# Fitting an antibody to a Streptomyces anti-sigma factor antagonist

The site on this Streptomyces anti-sigma factor antagonist poses a problem of mixed chemistry. Its helices display isoleucine, valine and methionine close to acidic and basic side chains, so a binder has to cover a greasy surface while accommodating charges that are costly to strip of water.

Target sequence: MHPGARAWQTRGTCPGPNRTGERSEDTVTQSHPAQPGPLSTSYTTADGVRVVTLCGDLDHDARNRVGDLLTPPVGDGPARTVADLTGVTFMDSSGINLLIIAYKAAAASEGWVRVAGAQAPVRRVMDMVGLDAIIRCYPTVDQALAG

Starting antibody Fv: VH: QVQLQQSGADLVRPGASVKLSCTASGFDFTIYWMHWVKQRPEQGLEWIGRILPIIDDTKYAPKFQDKATLTADTSSNTAYLQLSSLTSEDTAVYYCGRQGFEASWGQGTTLTVSS VL: DIVMTQSQKLMSTSVGDRVSITCKASQIVSDKVAWYQQKPGQSPKPLIYLASNRHTGVPDRFTGSGSGTDFTLTINNVQSDDLADYFCLQRKPDPWTFGAGTKLELK

Here is the predicted structure of the unmutated complex.
């Protein structure tokens, strides 16, 4: 069970578009490019496993937002991560790179990286490039947590 | 354009070692599995193994575990196949290939092991 | 190791024909089966991936089908340019294993 994303919409559901309507008429904040990129992220921890939920495209623009989330700091024992890709419909070579780097970092501490909820387009990319040889895919986060 | 350029034909003596090269261009060499395949006229195609350059991860077919060593140099975008303790059974054409939707193979390197 | 058997070593055909090249796995395998074309003096050229999907640039007359242990490459409306050796490959489980090939030639 993914606790931090409890509200009906966070497991396998992405946040809506940009939160406009912050009530501050004097600041003109809505005129800034304050919108996050096309990718939204969140995470929670369950029994020593980080569950990282990604929503949007896993591409070049995602690198700055995702890298540190998938590669936790050294020194906390085996790094164990589930990447919840339920909200990801597109992945390119940048996304492939992010997942491989996460795998390498986890393996260095005898941990692991698992993918949950990959939709057909993303699963096809993973299968074709052979990413499934190092990162196992599961239909749901609960199944990825169970192993 | 995905391109794989392999080193030229080589003639070597039994007992020696050889290092065959495969230089990649037109894609991010570091994040794709690079495969090596042996082809002999009577025995067909045999998979030697694969390497993922960015993490230096390798897998070998069991029959090549003690014969072949795969390495990669990400600074030169080059994958290498080293074959040791050569015998006449190692006489073959060797291909490198990139895994993916736009799978591509090099032109092949002919290795002849002759006393 | 999985043995991929291509029982037809040589097939004779005519331009315009429909031919089917078969490949049988020694045990059930995933859909990670591929087909390659090889002409004399050339490296293998990919045709089909994941049993039934054409690689970019492969003509529609090439189709792949099958699952489990039985896989087929069908060539419709054979052209003279299609005369070559054809190999199947299974990619899971490791090690990767190839069929011995089927040579397609003109009558």
């Amino acid at each position: 069970m993914h606790p931090g994303a409890r509200a009906w919409q966070t497991r396998g559901t992405c946040p809506g578009p940009n939160r406009t309507g912050e009530r501050s008429e004097d600041t003109v904040t809505q005129s800034h490019p304050a919108q996050p990129g096309p990718l939204s992220t969140s995470y929670t921890t369950a029994d020593g496993v980080r569950v990282v939920t990604l929503c949007g495209d896993l591409d070049h623009d995602a690198r700055n937002r995702v890298g540190d989330l998938l590669t936790p700091p050294v020194g906390d024992g085996p790094a164990r991560t589930v990447a919840d890709l339920t909200g990801v419909t597109f992945m390119d070579s940048s996304g492939i790179n992010l997942l491989i780097i996460a795998y390498k970092a986890a393996a260095a501490s005898e941990g692991w990286v698992r993918v949950a909820g990959a939709q057909a387009p993303v699963r096809r990319v993973m299968d074709m490039v052979g990413l499934d040889a190092i990162i196992r895919c599961y239909p749901t986060v609960d199944q990825a947590l169970a192993g | 354009q995905v391109q794989l350029q392999q080193s030229g034909a080589d003639l070597v003596r039994p007992g020696a070692s050889v290092k065959l090269s495969c230089t990649a261009s037109g894609f991010d060499f570091t994040i794709y599995w690079m495969h090596w395949v042996k082809q002999r006229p009577e025995q067909g195609l045999e998979w030697i193994g694969r390497i993922l350059p960015i993490i230096d991860d390798t897998k070998y077919a069991p029959k090549f575990q003690d014969k072949a060593t795969l390495t990669a140099d990400t600074s030169s975008n080059t994958a290498y196949l080293q074959l040791s303790s050569l015998t006449s059974e190692d006489t073959a054409v060797y291909y490198c290939g990139r895994q993916g939707f736009e799978a591509s193979w090099g032109q092949g390197t002919t290795l002849t092991v002759s006393s | 190791d999985i043995v991929m058997t291509q029982s037809q070593k040589l097939m004779s055909t005519s331009v315009g024909d429909r031919v089917s090249i078969t490949c049988k796995a020694s045990q059930i395998v995933s859909d990670k089966v591929a087909w390659y074309q090889q002409k004399p003096g050339q490296s293998p050229k990919p045709l089909i991936y994941l049993a039934s999907n054409r690689h970019t640039g492969v003509p529609d007359r090439f189709t792949g089908s099958g699952s489990g242990t039985d896989f087929t490459l069908t060539i419709n409306n054979v052209q003279s340019d299609d005369l070559a050796d054809y190999f199947c490959l299974q990619r899971k489980p490791d090690p990767w294993t190839f069929g011995a090939g089927t040579k397609l030639e003109l009558k």

HC marks the antibody's heavy chain and LC its light chain, and residues without either label belong to the target. Numbering runs sequentially along each chain. Every structure and binding outcome here comes from computation, and none is measured.

In the starting model, HC Ile31, HC Leu52, HC Ile54 and HC Ile55 cover the helical face from Ser93 to Lys104. HC Trp33 lies against Ala133 and Ile134 and hydrogen-bonds to the Gly130 backbone, while HC Phe101 rests on Arg124, Val125 and Met128. LC Lys32 and LC Lys92 supply salt bridges. Each trial mutates the best design so far, called the parent.

## Trial 1: LC K32Y

Does LC K32Y leave binding unchanged?

Prediction: No, binding goes down. LC Lys32, in CDR-L1, forms salt bridges with Asp127 and Asp132. Tyrosine hydrogen-bonds to Asp127 and reaches Met128, but has no charge to offer this acidic patch, which probably explains the decline. The pose also shifts, drawing HC Ile31 away from Ser93, Ile96 and Asn97. The starting design remains the parent.

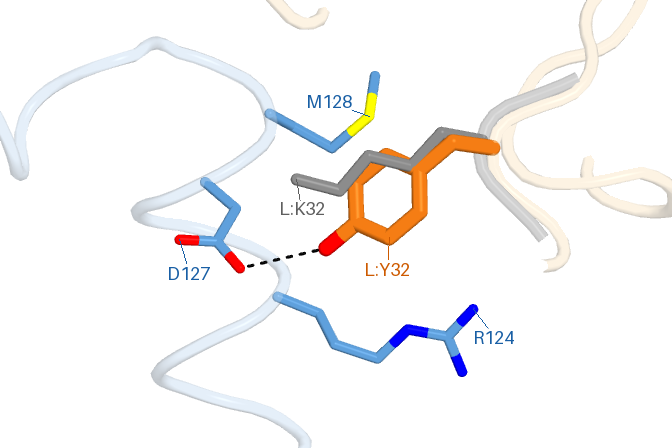
LC K32Y near Arg124, Asp127 and Met128, with the old binder laid onto the new pose, the old side chain gray, the new one orange and target residues blue. Here and below, any dashes link polar atoms that lie close in one sampled model; some don't hold up in repeat predictions, and the text doesn't count them.

## Trial 2: HC I55A

Is binding impaired by HC I55A?

Prediction: Yes, severely. HC Ile55, in CDR-H2, nestles against Ile100, Tyr103 and Lys104, whereas alanine only grazes Tyr103. Neighboring HC Ile54 also loses Ile101. A methyl group seems too small to cover this largely nonpolar surface, and isoleucine stays.

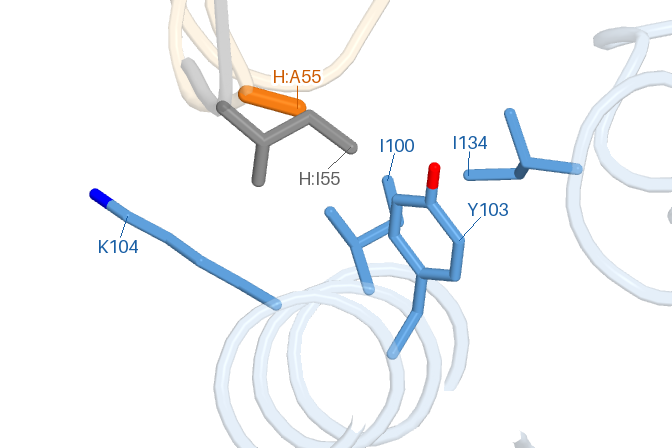
HC I55A with Ile100, Tyr103, Lys104 and Ile134.

## Trial 3: LC Y49W

Does LC Y49W undermine what the parent already does well?

Prediction: No, it keeps pace. The framework residue LC Tyr49 leans on Met128. The larger tryptophan keeps that contact and adds Arg124, but LC Leu50 loses touch with Met128. Gain and loss may cancel, and the mutation is not kept.

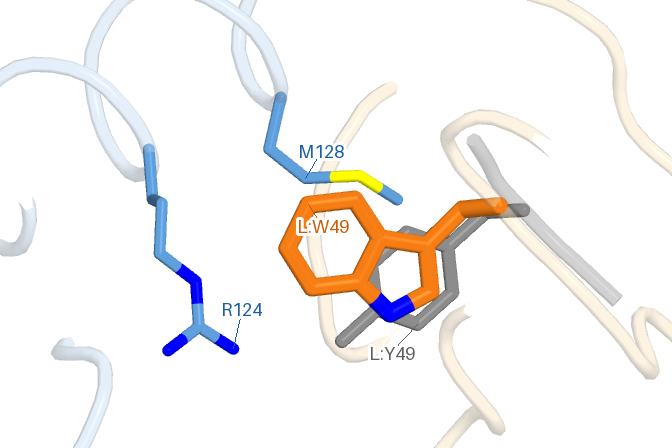
LC Y49W beside Arg124 and Met128.

## Trial 4: LC Y49P

What does LC Y49P do to the interaction with the target?

Prediction: It tightens the interaction. Proline meets Met128 as tyrosine does, and LC Arg91 in CDR-L3 gains a hydrogen bond to the Asp127 backbone. The benefit may be indirect, with the compact ring letting nearby residues settle differently in this background. This variant becomes the parent.

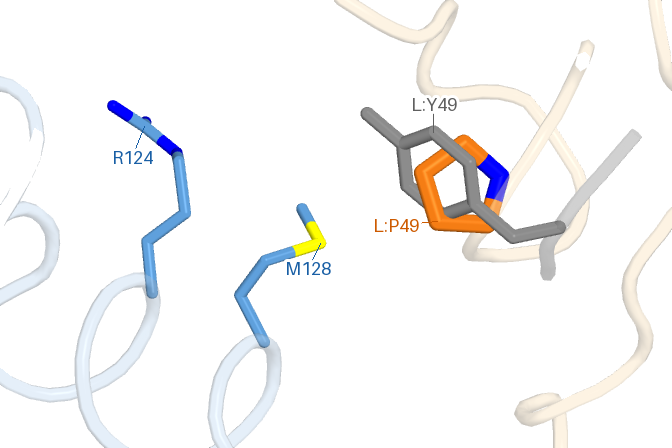
LC Y49P beside Arg124 and Met128.

## Trial 5: HC Y32R

How does the HC Y32R variant bind compared with the parent?

Prediction: It binds far more weakly. Both tyrosine and arginine touch Val129 from this CDR-H1 position. Elsewhere, HC Phe101 loses Val125 and LC Arg91 loses its bond to Asp127, while HC Gly100 gains a backbone hydrogen bond with Met128. These exchanges do not clearly explain so large a drop. The parent is retained.

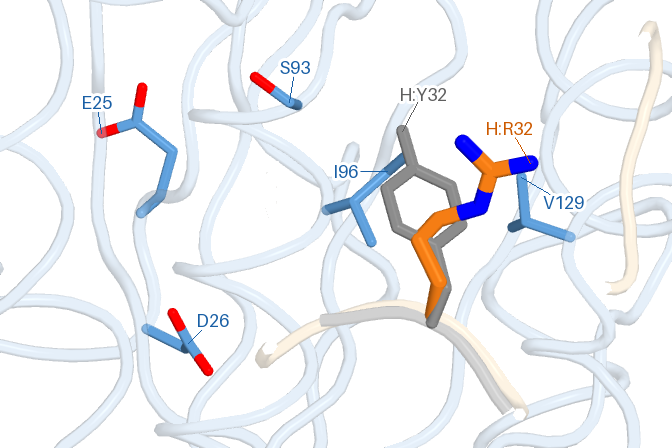
HC Y32R with Glu25, Asp26, Ser93, Ile96 and Val129.

## Trial 6: HC Y32Q + HC Q99M + LC R91K

Tighter or looser binding after HC Y32Q + HC Q99M + LC R91K?

Prediction: Much looser. In the parent, HC Tyr32 and HC Gln99 of CDR-H3 both contact Val129, and LC Arg91 bonds to the Asp127 backbone. The variant cannot be placed reliably on the target, so its contacts are unknown and no single mutation can be blamed. All three are dropped.

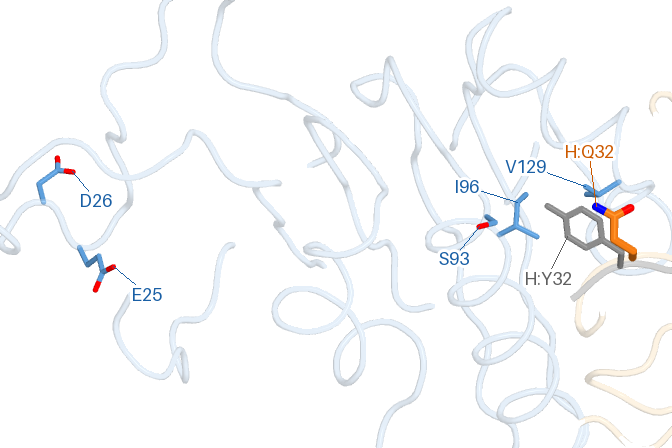
HC Y32Q with Glu25, Asp26, Ser93, Ile96 and Val129.

## Trial 7: LC K32R

Does binding stay the same with LC K32R?

Prediction: No, it goes down. In this parent, LC Lys32 touches Asp127 and pairs with Asp132, despite the nearby positive charge of Arg123. Arginine pairs with Asp127 instead. LC Arg91 also gains a salt bridge to Asp127, and HC Gln99 a hydrogen bond to the Met128 backbone, apparently without making up the difference. Both replacements of LC Lys32 give up Asp132, suggesting that this pairing matters more than positive charge alone. Lysine stays.

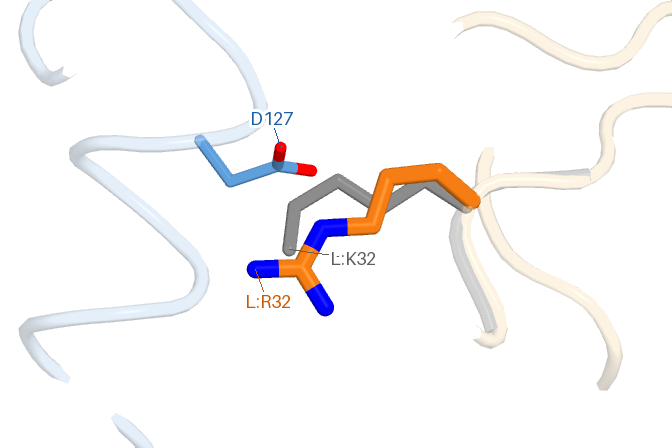
LC K32R near Asp127, with the old binder laid onto the new pose.

## Trial 8: LC S30D

Is binding impaired by LC S30D?

Prediction: No, it is preserved. Neither serine nor aspartate makes lasting contact with the target from this CDR-L1 position. LC Lys32 stops resting against Asp127, at no evident cost. The parent is unchanged.

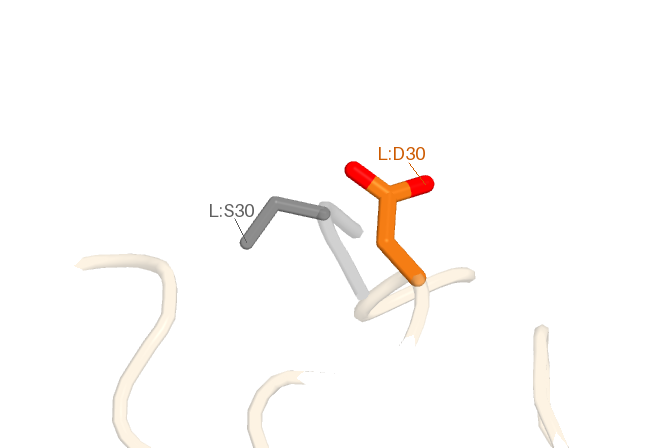
LC S30D, with no target residue close enough to be drawn.

## Trial 9: HC D57H

Does HC D57H undermine the parent's hold on the target?

Prediction: No, it builds on it. HC Asp57, in CDR-H2, only brushes Tyr103 and Ile134, while histidine sits firmly against both. A mostly neutral ring plausibly suits these aromatic and aliphatic neighbors better than a short carboxylate that prefers water. The mutation joins LC Y49P in the parent.

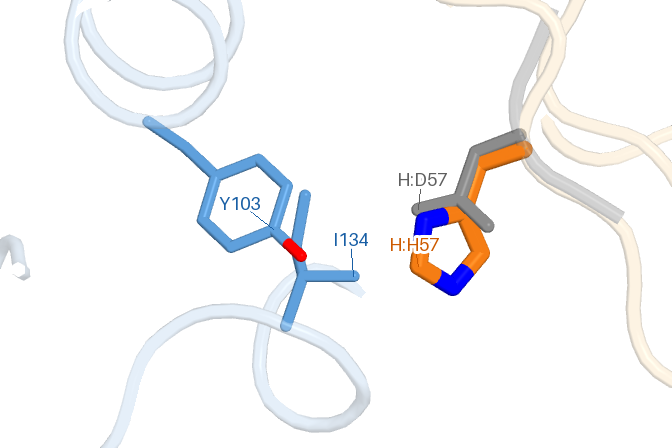
HC D57H with Tyr103 and Ile134.

## Trial 10: HC Y32R + HC A103L + LC P49Y

What does HC Y32R + HC A103L + LC P49Y do to the interaction?

Prediction: It tightens it. HC Arg32 keeps tyrosine's contact with Val129, and HC Leu103 in CDR-H3, like the alanine before it, has no stable target contact. The restored LC Tyr49 skims Arg124, where proline meets Met128. HC Phe101 trades Val125 for Asp127, HC Gln99 leaves Val129, and LC Arg91 loses its bond to the Asp127 backbone.

These contacts do not explain the gain, and no one mutation can take the credit. HC Y32R alone is strongly unfavorable in an earlier parent, and LC P49Y reverses an earlier improvement, so the effects appear to depend on context. All three are carried forward.

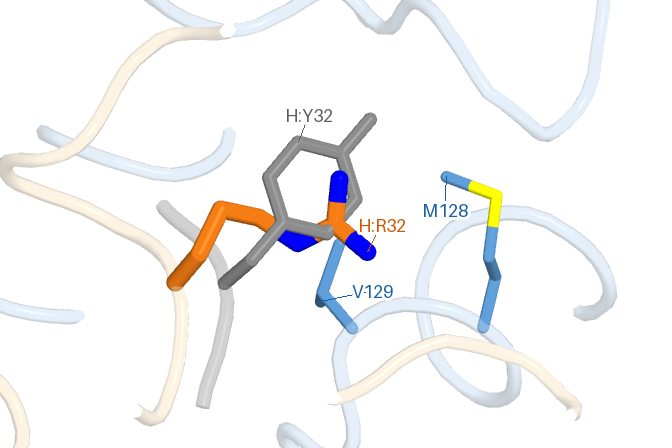
HC Y32R near Met128 and Val129, with the old binder laid onto the new pose.

## Trial 11: HC I55F

How does the HC I55F variant bind relative to the parent?

Prediction: It binds much more weakly. Phenylalanine abandons isoleucine's contacts with Ile100, Tyr103 and Lys104 and meets Ile134 instead. The pose shifts, and although HC Asp28 gains a salt bridge with Lys104, HC Ile31 loses Ser93, Ile96 and Asn97. Since alanine also fares badly, this spot seems to need a particular size and shape as well as hydrophobicity. Isoleucine stays.

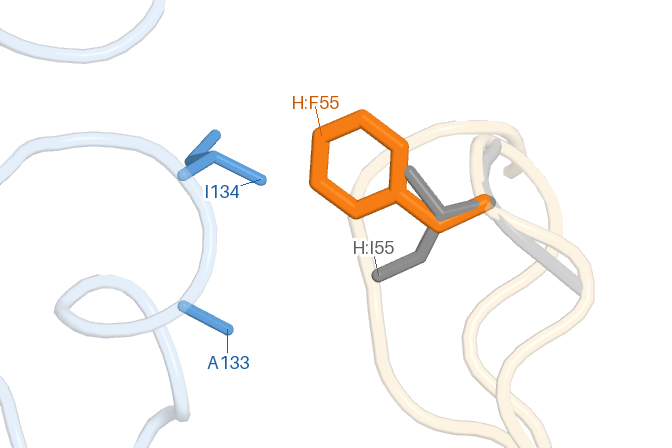
HC I55F near Ala133 and Ile134, with the old binder laid onto the new pose.

## Trial 12: HC F101Q

Tighter or looser binding after HC F101Q?

Prediction: Looser. HC Phe101, in CDR-H3, spans Arg124, Asp127 and Met128, but glutamine keeps only Met128. A broad ring probably covers the methionine and the carbon portions of its charged neighbors better than a flexible amide can. Phenylalanine is retained.

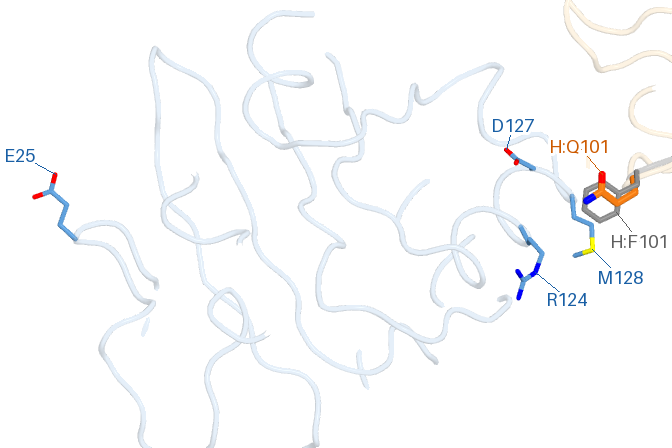
HC F101Q with Glu25, Arg124, Asp127 and Met128.

## Trial 13: HC R98T

Does HC R98T leave binding unchanged?

Prediction: No, binding falls. Neither residue engages the target consistently from the base of CDR-H3, so the contacts offer no explanation. Arginine may help support the loop's shape, and it stays in the parent.

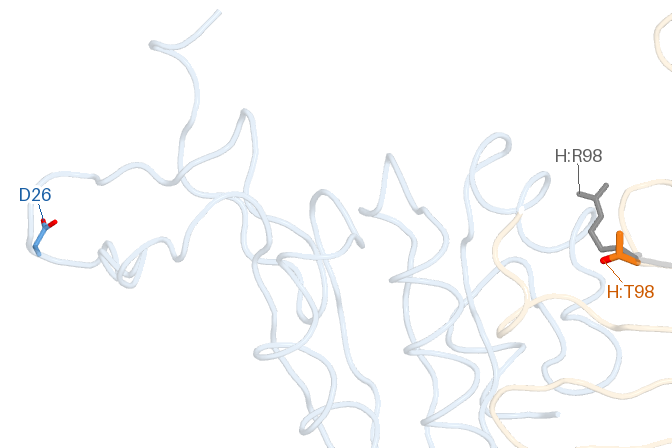
HC R98T with Asp26.

## Trial 14: HC T30E

Is binding impaired by HC T30E?

Prediction: No, it is about the same. HC Thr30, in CDR-H1, has no regular partner on the target, and the longer glutamate only just reaches Asn97. So marginal a contact probably adds little, and the mutation is not adopted.

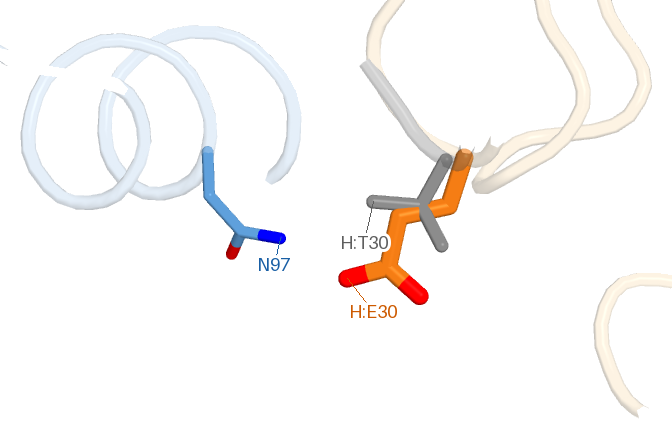
HC T30E near Asn97.

## Trial 15: HC I31V

Does HC I31V undermine what the parent does well?

Prediction: No, it keeps pace. Though one carbon smaller, valine preserves this CDR-H1 position's contacts with Ser93, Ile96, Asn97 and Ile100, and HC Asp28 gains a hydrogen bond to Ser93. Either branched side chain appears to fit the helix. The parent keeps isoleucine.

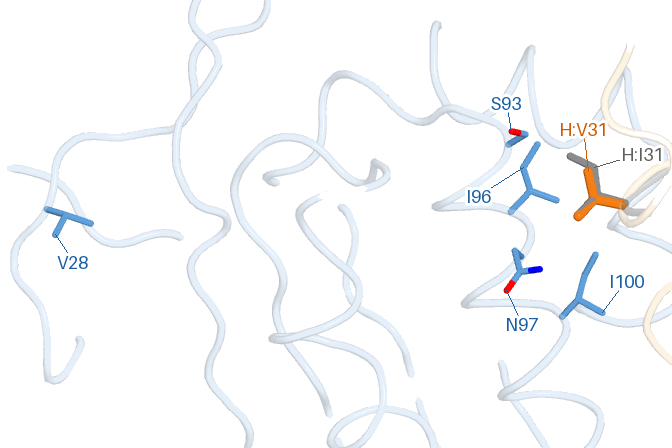
HC I31V with Val28, Ser93, Ile96, Asn97 and Ile100.

## Trial 16: HC I54V

What does HC I54V do to the interaction?

Prediction: Nothing notable; the interaction holds. HC Ile54, in CDR-H2, touches Ile101, while valine touches Ile100. One aliphatic contact seems to substitute for another, and the parent stands.

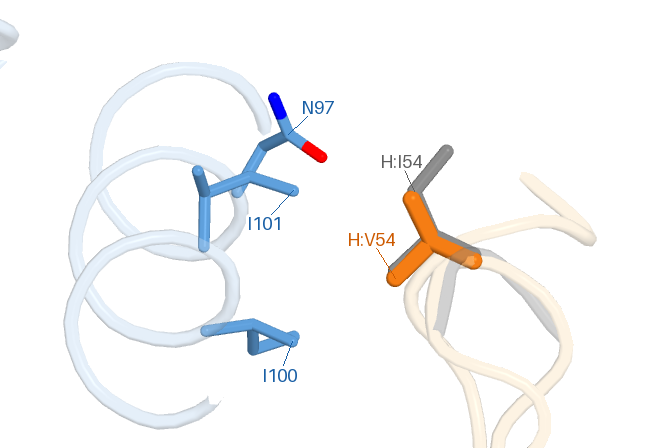
HC I54V with Asn97, Ile100 and Ile101.

## Trial 17: HC D28A

How does the HC D28A variant bind compared with the parent?

Prediction: It binds about as well. HC Asp28, in CDR-H1, rests against Ser93, which alanine scarcely reaches. The carboxylate therefore seems to contribute little in this pose. The mutation is not kept.

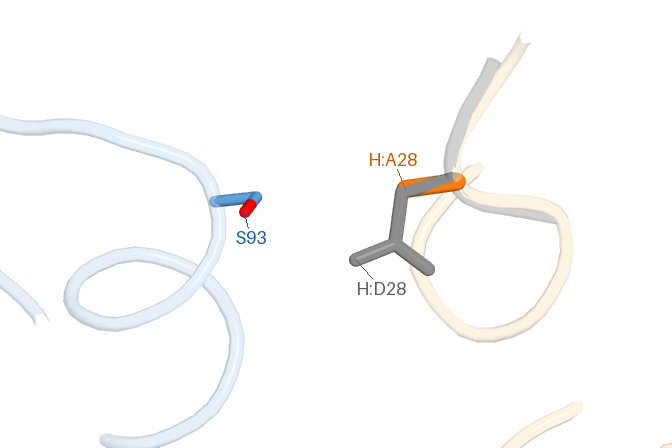
HC D28A beside Ser93.

## The final design

The best design overall comes from trial 10 and is predicted to bind far better than the start, with a confidently modelled interface. It carries HC Y32R + HC D57H + HC A103L, and its light chain is back to the starting sequence.

Final sequence: VH: QVQLQQSGADLVRPGASVKLSCTASGFDFTIRWMHWVKQRPEQGLEWIGRILPIIDHTKYAPKFQDKATLTADTSSNTAYLQLSSLTSEDTAVYYCGRQGFELSWGQGTTLTVSS VL: DIVMTQSQKLMSTSVGDRVSITCKASQIVSDKVAWYQQKPGQSPKPLIYLASNRHTGVPDRFTGSGSGTDFTLTINNVQSDDLADYFCLQRKPDPWTFGAGTKLELK

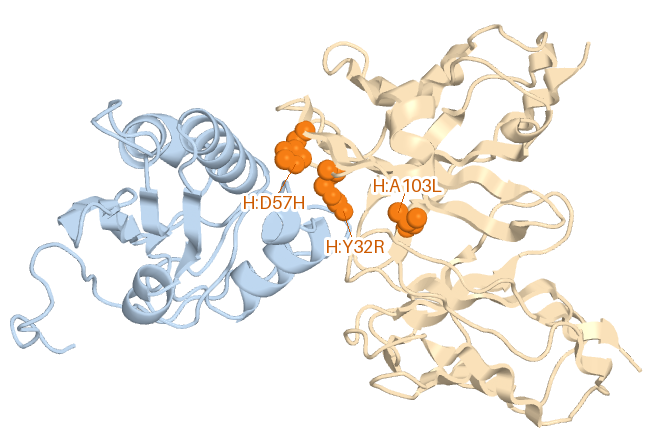
The whole final complex, with the target pale blue, the binder pale orange and the side chains that differ from the start as orange spheres.

## What this target wants from a binder

The predictions favor closely fitted nonpolar side chains along the helix around Ile100. HC Ile55 is preferred to both a smaller and a bulkier replacement, whereas HC Ile31 and HC Ile54 each tolerate valine. Rings are favored nearby: HC His57 against Tyr103 and Ile134, and HC Phe101 across Arg124, Asp127 and Met128. HC Trp33 and HC Leu52 make the same contacts in the starting and final models, though no trial tests them.

At the acidic patch, the models favor LC Lys32 paired with Asp132, alongside the untested LC Lys92. HC Arg32 is favored only in the design that also has HC His57, HC Leu103 and LC Tyr49, so these are best kept together.

The predictions argue against alanine or phenylalanine in place of HC Ile55, glutamine in place of HC Phe101, and replacements of LC Lys32 that forfeit Asp132. The changes tried at HC Asp28, HC Thr30 and LC Ser30 make little difference, but HC Arg98 is worth keeping: a residue with no stable target contact can still matter to predicted binding.